# Side-chain replacements in an antibody Fv against a putative histidine kinase

The target is a putative bacterial two-component sensor histidine kinase from Rhodocyclales, possibly one domain of it.

Target sequence (residues written without a prefix): MRILVIDDDVDGADALAALLTQSGHDVEVAYEGSQALGLSFAAEAAIVDLTMPAMDGFEVARRLRQAYGASLRLIAFSGHDDDVTKRRVKVDFDGYLRKPASLADIYKALQR

Starting Fv (heavy chain H: and light chain L:, each numbered sequentially): VH: QVQLVESGGGVVKPGGSLRVSCVVSGFTLSDNSMHWVRQAPGKGLEWVSSILKSDGYTNYAESVKGRFTISRDNAKNSLYLQMNSLRAEDTAVYYCAREDPYIGKGIVLDPWGQGTLVTVSS VL: QAVVTQPPSVSGAPGQRVIISCTGSGSNTRLFRFVHWYQQLPGTAPKLLIYGNDNRPSGVPDRFSGSKSGTSASLAITGLQAEDEADYYCQSLENLMGAVFGGGTKLTVL

A model of the two together, with the target as the first chain:
């Protein structure tokens, strides 16, 4: 699967990308939202950190959805679970992972 | 009514600098992604640069990257394109355009300003 | 890099139908999902004509229509009129922050 990982935590993003690559996925990493939006990577799934300080993760998700439609699986990845955030995730994303998440939890989110 | 008015075009020598401006009205600049598009005389449209709403992230066509800077002043409802190290091939009419905030189908540019001419000539 | 190709010119007589093609290729043709069309009358700025493949903004006559199949999009103009003589550009995404335009098609009304 072609997977885009978007997270400003460089070590966390790289570690996740390495694990997914080891599992046979083709993975691209962006450490900022604008970097992600500037890529031409034909993602089948994206894991988007909602807590990036310089970029609104919901704006990233909205542009990804508008470009790729329902064929892209969008997973929110956040340390926060307040009611406002949860409601916005249901509108803009296909799934939600609370940090920290196990690799098994991530695989389950990617599947549906 | 939504309006975009470009200004600041003129004649400049190769290697020179010029800033073009776009004053907007009828919408809040910071709530809208904005684009610069240029057209060399007798040629087609070429996308140049964009700036995202709210967070102000920027992107550039490869032909201008490192030489041009898009910016905005939300208090003045003004979008800018600072053009440095100008070349003959930068000669064009420069348009500002609003990314339509409602359609949600990729990037839709509506409306456009009337453009400002930049001529790079020795 | 995204590539969007248009014929450089088309022509038709008044009252006829013309079709202007727009073909996407390059590194990520999934970004060629929505195609928009702009009309540029001589000496004027471009104006949105069709958005999202087949949607007509208010004020655009119904003799203009758009369609898309795979990596090929089309603008059709029926009942061709002298005032339709213009340049026509299709546009899609270069990436998620940037646009790419076709080279433009000059329509001549004979």
């Amino acid at each position: 699967m072609r997977i885009l990982v978007i997270d400003d935590d460089v070590d966390g993003a790289d570690a996740l990308a390495a694990l997914l690559t080891q599992s046979g996925h083709d993975v691209e990493v962006a450490y900022e939202g604008s970097q992600a939006l500037g890529l031409s990577f034909a993602a089948e799934a994206a894991i988007v950190d909602l807590t990036m300080p310089a970029m609104d993760g919901f704006e990233v998700a909205r542009r990804l959805r508008q470009a790729y439609g329902a064929s892209l699986r969008l997973i929110a990845f956040s340390g926060h679970d307040d009611d406002v955030t949860k409601r916005r995730v249901k509108v803009d994303f296909d799934g939600y992972l609370r940090k920290p998440a196990s690799l098994a939890d991530i695989y389950k989110a990617l599947q549906r | 009514q939504v309006q975009l008015v470009e200004s600041g075009g003129g004649v400049v020598k190769p290697g020179g600098s010029l800033r073009v401006s776009c004053v907007v009205s009828g919408f809040t600049l910071s709530d809208n992604s904005m684009h610069w598009v240029r057209q060399a005389p007798g040629k087609g449209l070429e996308w140049v640069s964009s700036i995202l709403k709210s967070d102000g992230y920027t992107n550039y066509a490869e032909s201008v990257k490192g030489r041009f800077t898009i910016s905005r002043d939300n208090a003045k409802n003004s979008l800018y394109l600072q053009m440095n190290s100008l070349r003959a091939e930068d000669t064009a009419v420069y348009y500002c355009a609003r990314e339509d905030p409602y359609i949600g189908k990729g990037i839709v540019l509506d409306p456009w300003g009337q453009g400002t001419l930049v001529t790079v000539s020795s | 890099q995204a590539v969007v190709t248009q014929p450089p010119s088309v022509s038709g007589a008044p009252g006829q139908r013309v079709i202007i093609s727009c073909t996407g290729s390059g590194s990520n043709t999934r970004l060629f999902r929505f195609v928009h069309w702009y009309q540029q009358l001589p000496g004027t700025a471009p104006k949105l004509l069709i958005y999202g493949n087949d949607n007509r903004p208010s004020g655009v006559p119904d003799r203009f229509s758009g369609s898309k199949s795979g990596t090929s999009a089309s603008l059709a103009i029926t009942g061709l009129q002298a005032e339709d003589e213009a340049d026509y550009y299709c546009q899609s995404l270069e990436n998620l922050m940037g646009a790419v335009f076709g080279g433009g098609t000059k329509l001549t009304v004979l």

Every structure and binding outcome here is computed, and none has been measured.

## H:G104→Y and L:R33→S

H:G104, in CDR-H3, grazes Q66. L:R33, in CDR-L1, hydrogen-bonds to the backbone of R65 and Q66 and lies against Y68. Replacing both is predicted to weaken binding.

The tyrosine still only grazes Q66, and the serine just reaches A67. H:E99 and H:G106 gain hydrogen bonds to Q66, but these apparently do not make up for a side chain too short to cover Y68.

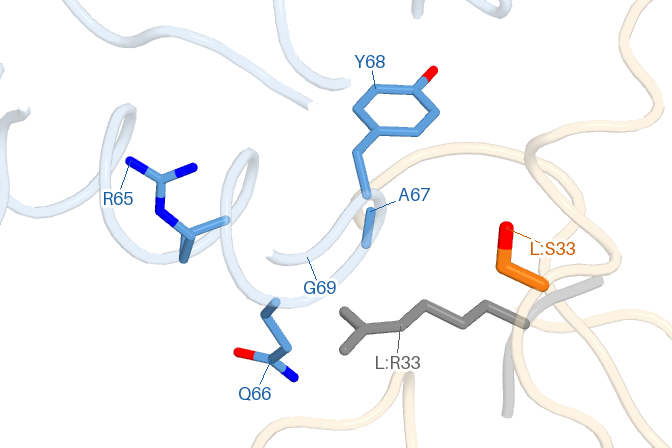
L:R33→S beside R65, Q66, A67 and Y68, with the old side chain gray, the new one orange and target residues blue. Here and below, any dashes link polar atoms that lie close in one sampled model; some don't hold up in repeat predictions, and the text doesn't count them.

## L:L31→Y and L:N55→K

L:L31, in CDR-L1, rests on Y68, while L:N55, in CDR-L2, has no lasting target contact. Benchmarked against the parent sequence, still the starting Fv, this mutant ranks lower for predicted binding.

No reliable complex is modelled. A rigid ring may fit poorly beside Y68, although the new lysine could also contribute.

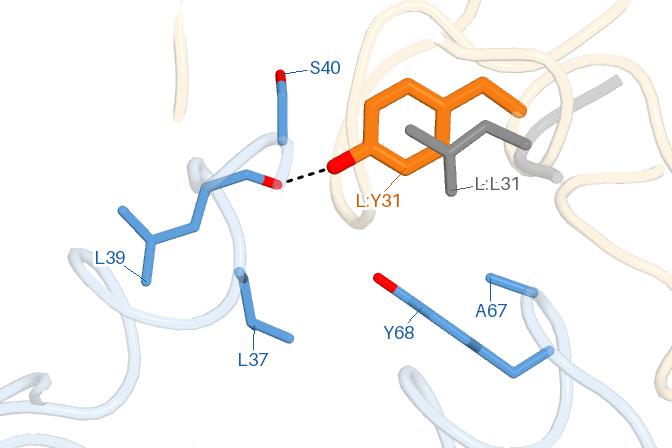
L:L31→Y near L39, S40, A67 and Y68.

## H:S33→R, H:L52→M and L:F34→K

H:S33, in CDR-H1, hydrogen-bonds to R63. H:L52, in CDR-H2, lies against L37 and R63, and L:F34 brushes Q66. The verdict of the prediction is much worse.

The mutant has no dependable binding mode. An arginine facing R63 would bring like charges together, a plausible cause that cannot be separated from the other replacements.

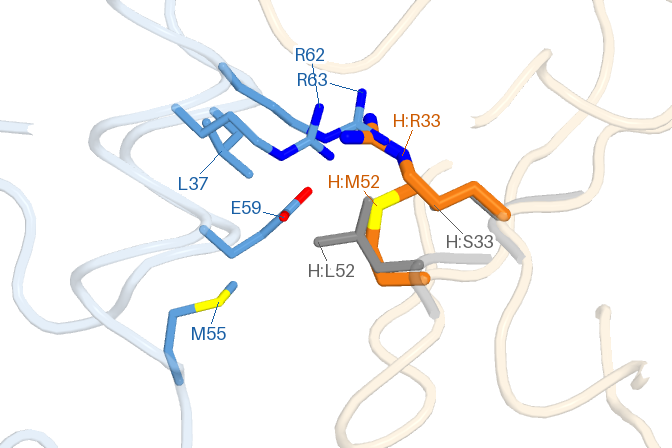
H:S33→R and H:L52→M, laid onto the earlier design's pose, near L37, E59, R62 and R63.

## H:D55→L, L:L31→F and L:E94→Q

H:D55, in CDR-H2, skims A54 and D56, and L:E94, in CDR-L3, skims S40. L:L31 leans on Y68. Judged against the parent sequence, the mutant's modelled hold is far looser.

Its placement is uncertain. A ring at L:31 is again suspect, but two acidic groups disappear as well.

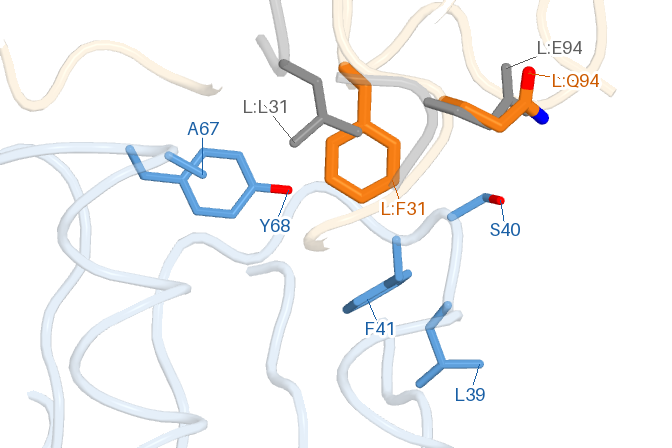
L:L31→F and L:E94→Q near S40, F41, A67 and Y68.

## H:K105→E and L:L31→Y

This mutant reverses the charge of H:K105, a CDR-H3 residue with no stable target contact, and again replaces the leucine against Y68. Predicted engagement wanes sharply.

No trustworthy pose emerges. The recurrence casts suspicion on the tyrosine, though the larger drop suggests that the accompanying replacement matters too.

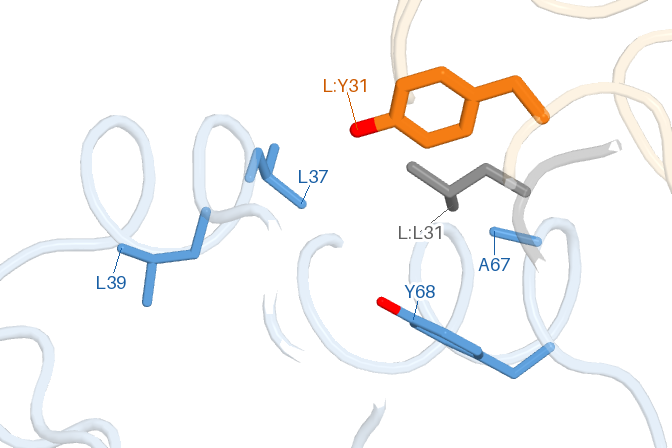
L:L31→Y near L37, L39, A67 and Y68.

## L:S27→R and L:N28→V

In CDR-L1, L:S27 lightly touches S40. L:N28 nestles against S40 and A42, hydrogen-bonding to the S40 backbone and to Y68. The mutant is expected to bind the target worse.

The arginine adds nothing at S40, and the valine, lacking a polar side chain, falls out of contact. L:R33 gains a bond to the Y68 backbone, but L:R30 loses its grip on A42, A43 and Y68. The asparagine probably helps position its neighbours.

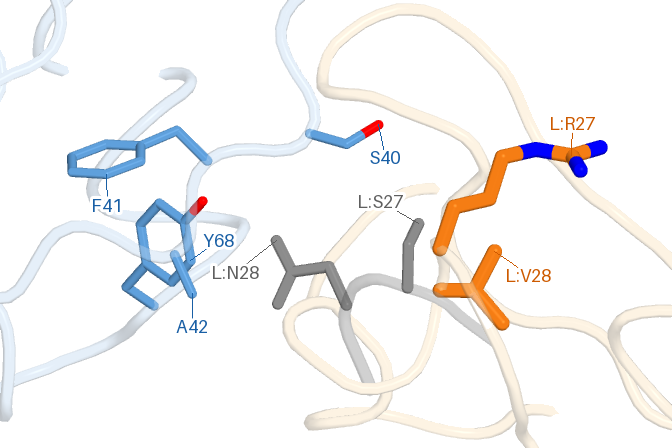
L:S27→R and L:N28→V near S40, F41, A42 and Y68.

## H:D55→N, L:L31→I and L:L96→F

H:D55 borders A54 and D56, and L:L31 meets Y68. L:L96, in CDR-L3, sits among L37, R63 and L64, its backbone hydrogen-bonded to L37 and R63. In the computational screen, these replacements greatly weaken binding.

The complex cannot be modelled with confidence. L:L96 fits between two target helices, where phenylalanine may be too large, but its effect is not isolated.

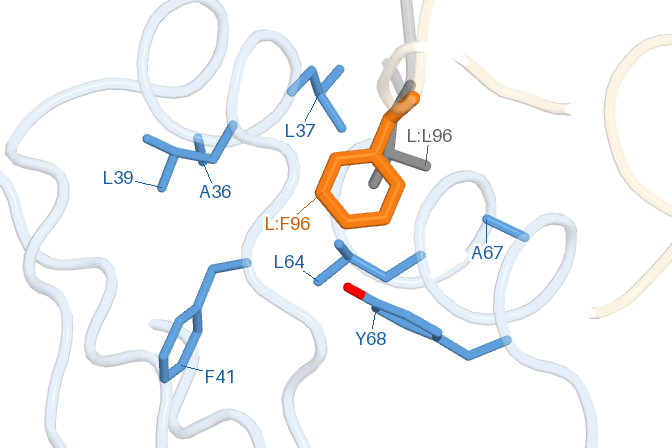
L:L96→F among L37, L39, L64, A67 and Y68.

## H:G104→L, H:I107→E and L:L96→I

In CDR-H3, H:G104 grazes Q66 and H:I107 grazes R63, while L:L96 bridges the helices bearing L37 and L64. The mutant ranks far below the parent sequence in predicted binding.

Again no pose is convincing. Isoleucine matches leucine in size but branches next to the backbone, so shape may matter at L:96. The CDR-H3 replacements could equally be responsible.

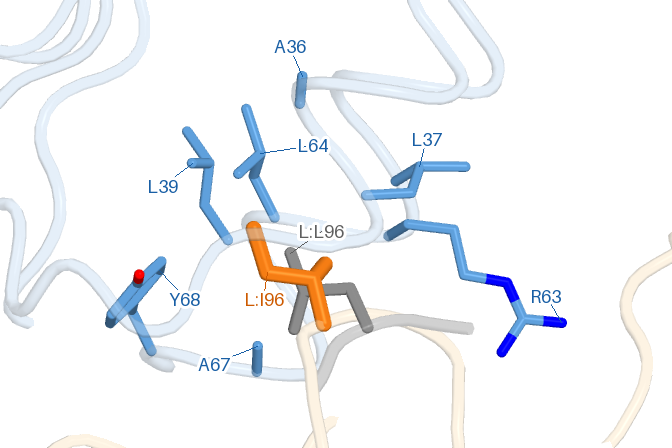
L:L96→I among L37, R63, L64 and Y68.

## H:N59→D, H:G104→P and L:R30→K

H:N59, in CDR-H2, brushes G38, and H:G104 brushes Q66. L:R30, in CDR-L1, hydrogen-bonds to S71 and the backbone of A42 and A43 and lies on Y68, but sits near the like charge of R2. In a word, the forecast is worse.

The aspartate drifts from G38, the proline only skims Q66, and L:R33 loses its bond to R65. The lysine touches A42 but gives up arginine's hydrogen bonds while staying near R2, probably keeping the repulsion without the compensation.

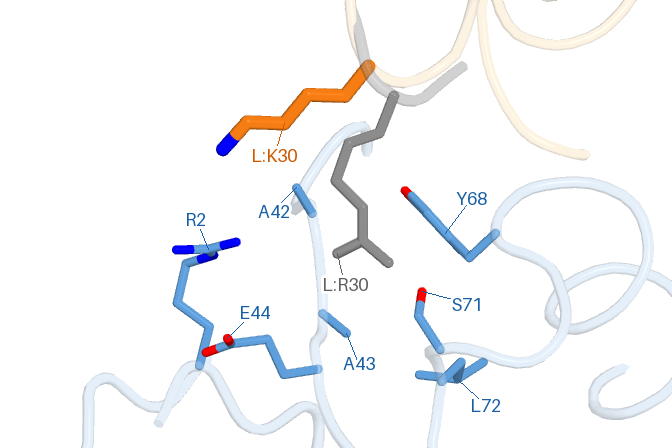
L:R30→K near R2, A42, A43, Y68 and S71.

## H:E99→N and L:N28→T

H:E99, in CDR-H3, forms a salt bridge with R63, and L:N28 bonds to S40 and Y68. Compared with the parent sequence, the predicted grip is much looser.

No credible complex results. Neutral asparagine cannot form the salt bridge, and threonine may be too short to reproduce the bonds at L:28. Either could be costly.

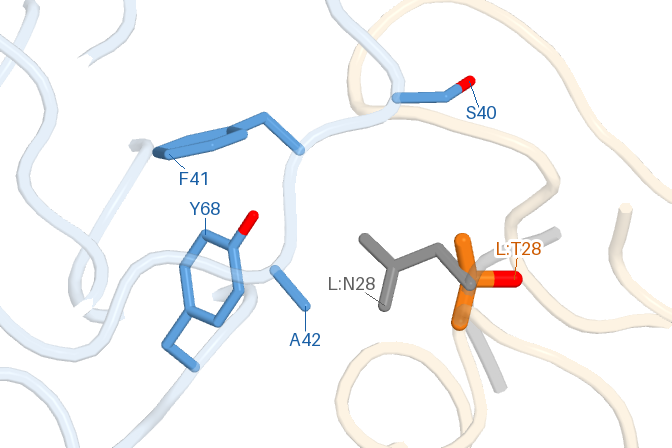
L:N28→T near S40, F41, A42 and Y68.

## H:L52→F, L:S27→A and L:R33→F

H:L52 contacts L37 and R63, and L:S27 skims S40. L:R33 covers Y68 and bonds to the backbone of R65 and Q66. Modelled engagement of the target declines.

H:F52 extends to M55 and E59, L:A27 loses touch, and L:F33 keeps only the packing on Y68. H:E99 and H:G106 gain bonds to Q66, but H:Y57 loses its bond to A54 and L:N28 leaves S40. The rings may add surface at the expense of neighbouring polar contacts.

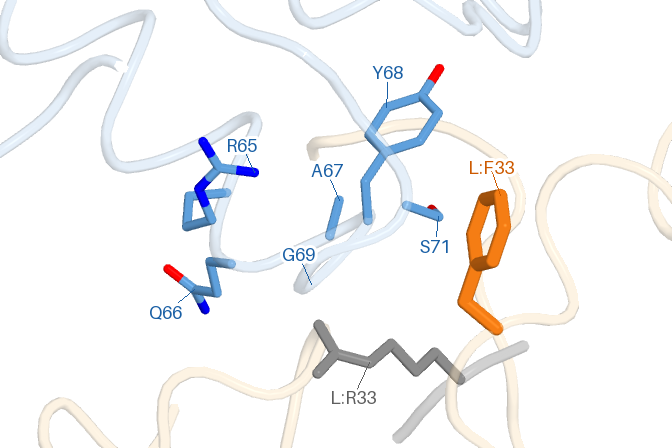
L:R33→F near R65, Q66, Y68 and S71.

## L:R30→G and L:R33→K

Both CDR-L1 arginines lie against Y68. L:R30 bonds to A42, A43 and S71 close to R2, and L:R33 to the backbone of R65 and Q66. This mutant is predicted to bind better and becomes the parent sequence.

The glycine only skims A42 and Y68, while the lysine still lies on Y68. H:G106 gains backbone hydrogen bonds to Q66 and L:F34 meets G69, although L:N28 loses A42 and Y68. Relief of repulsion from R2, which L:R30→K retained, is a likely contributor. The Q66 bonds cannot suffice, since they also appear in poorer mutants.

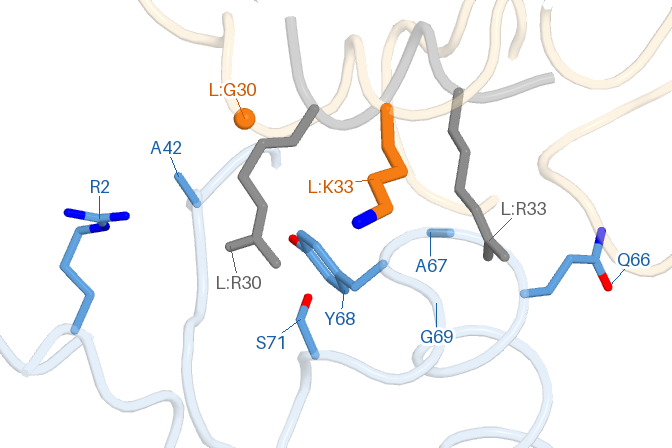
L:R30→G and L:R33→K near R2, A42, Q66 and Y68.

## H:D55→G and L:D54→N

In the new parent sequence, H:D55 lightly touches M55 and E59. L:D54, in CDR-L2, makes no lasting contact. The computation has these replacements strengthening binding, and both are carried forward.

Neither new residue holds the target, but H:S54 now hydrogen-bonds to E59 and H:Y57 settles on L37. Glycine may let CDR-H2 bend closer. Losing a charge near E59 could also help, though leucine and asparagine did that in mutants that fared badly.

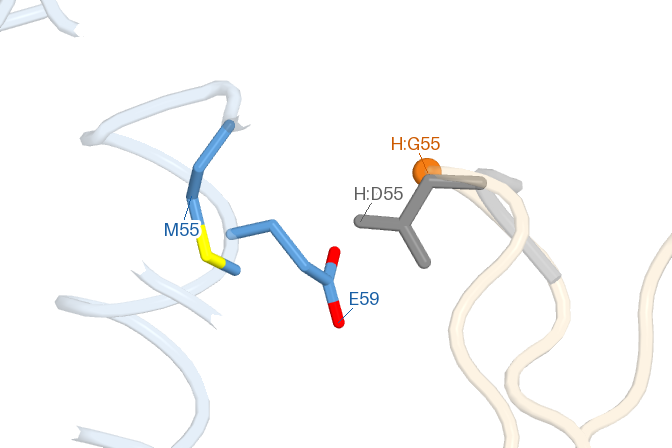
H:D55→G near M55 and E59.

## H:E99→L and L:L31→I

H:E99 now pairs with R63 and hydrogen-bonds to Q66, while L:L31 rests on S40 and Y68. Set against the parent sequence, the mutant ranks far lower for computed binding.

It has no reliable pose. Leucine offers neither charge nor hydrogen bonding to R63, which supports a need for the glutamate. However, isoleucine at L:31 also appeared in an earlier poor mutant.

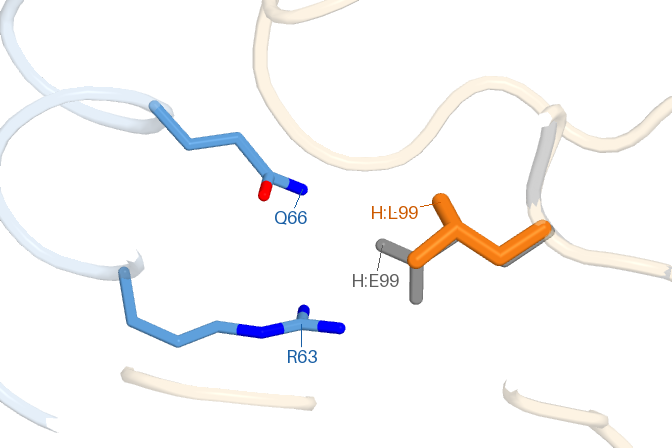
H:E99→L, laid onto the earlier design's pose, near R63 and Q66.

## H:S33→D, H:K105→Q and L:L31→K

H:S33 hydrogen-bonds to R63, H:K105 now brushes Q66, and L:L31 contacts S40 and Y68. The predicted result is better, and all three replacements are kept.

H:D33 forms salt bridges with R62 and R63, despite the nearby like charge of E59. H:Q105 still only brushes Q66. L:K31 lies along S40 and hydrogen-bonds to it, as the flexible, polar-tipped chain of lysine allows. H:L52 gains contact with L37, and H:K53 with the like-charged R62. Pairing with the arginines probably helps, but the credit cannot be divided.

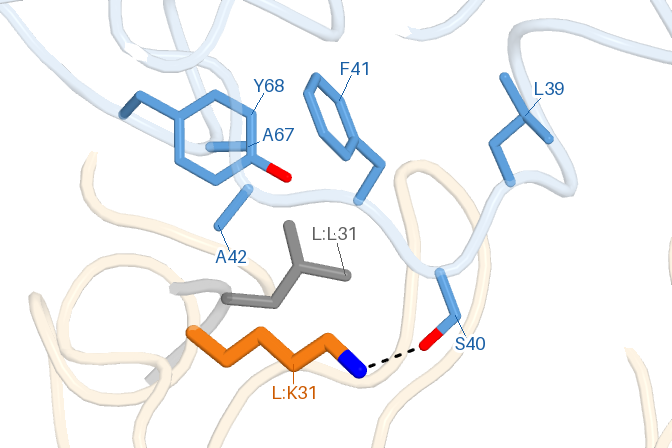
L:L31→K near S40, F41, A42 and Y68.

## The resulting Fv

This last mutant is the best overall, with a confidently modelled interface and far better predicted binding than the starting Fv. It carries H:S33→D, H:D55→G, H:K105→Q, L:R30→G, L:L31→K, L:R33→K and L:D54→N.

Final sequence: VH: QVQLVESGGGVVKPGGSLRVSCVVSGFTLSDNDMHWVRQAPGKGLEWVSSILKSGGYTNYAESVKGRFTISRDNAKNSLYLQMNSLRAEDTAVYYCAREDPYIGQGIVLDPWGQGTLVTVSS VL: QAVVTQPPSVSGAPGQRVIISCTGSGSNTGKFKFVHWYQQLPGTAPKLLIYGNNNRPSGVPDRFSGSKSGTSASLAITGLQAEDEADYYCQSLENLMGAVFGGGTKLTVL

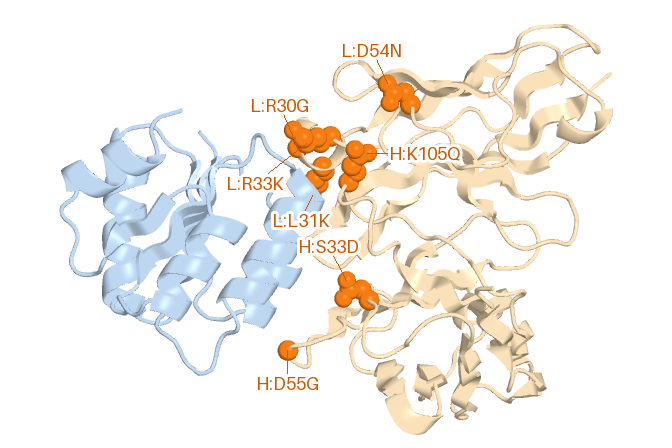
The whole final complex, with the target pale blue, the binder pale orange and side chains that differ from the start as orange spheres.

## What this target asks of a binder

The predictions favor acidic side chains at H:33 and H:99, facing the helix that carries R62 and R63. They also favor a nonpolar core around L37, made of H:L52, H:Y57, L:L96 and L:M97, with leucine retained at L:96 between the helices. Glycine at H:55 accompanies the bond from H:S54 to E59, and the H:G106 backbone secures Q66.

Along the loops bearing S40 and S71, flexible polar side chains are preferred: L:K31 bonds to S40, while L:K33 covers Y68 and bonds to its backbone and to S71. Asparagine remains the choice at L:28, and glycine at L:30 keeps positive charge away from R2.

The models argue against arginine at H:33, a neutral residue at H:99, rings or isoleucine at L:31 and L:96, and anything larger than glycine at H:104. Because the replacements always come in groups, each of these preferences remains an inference.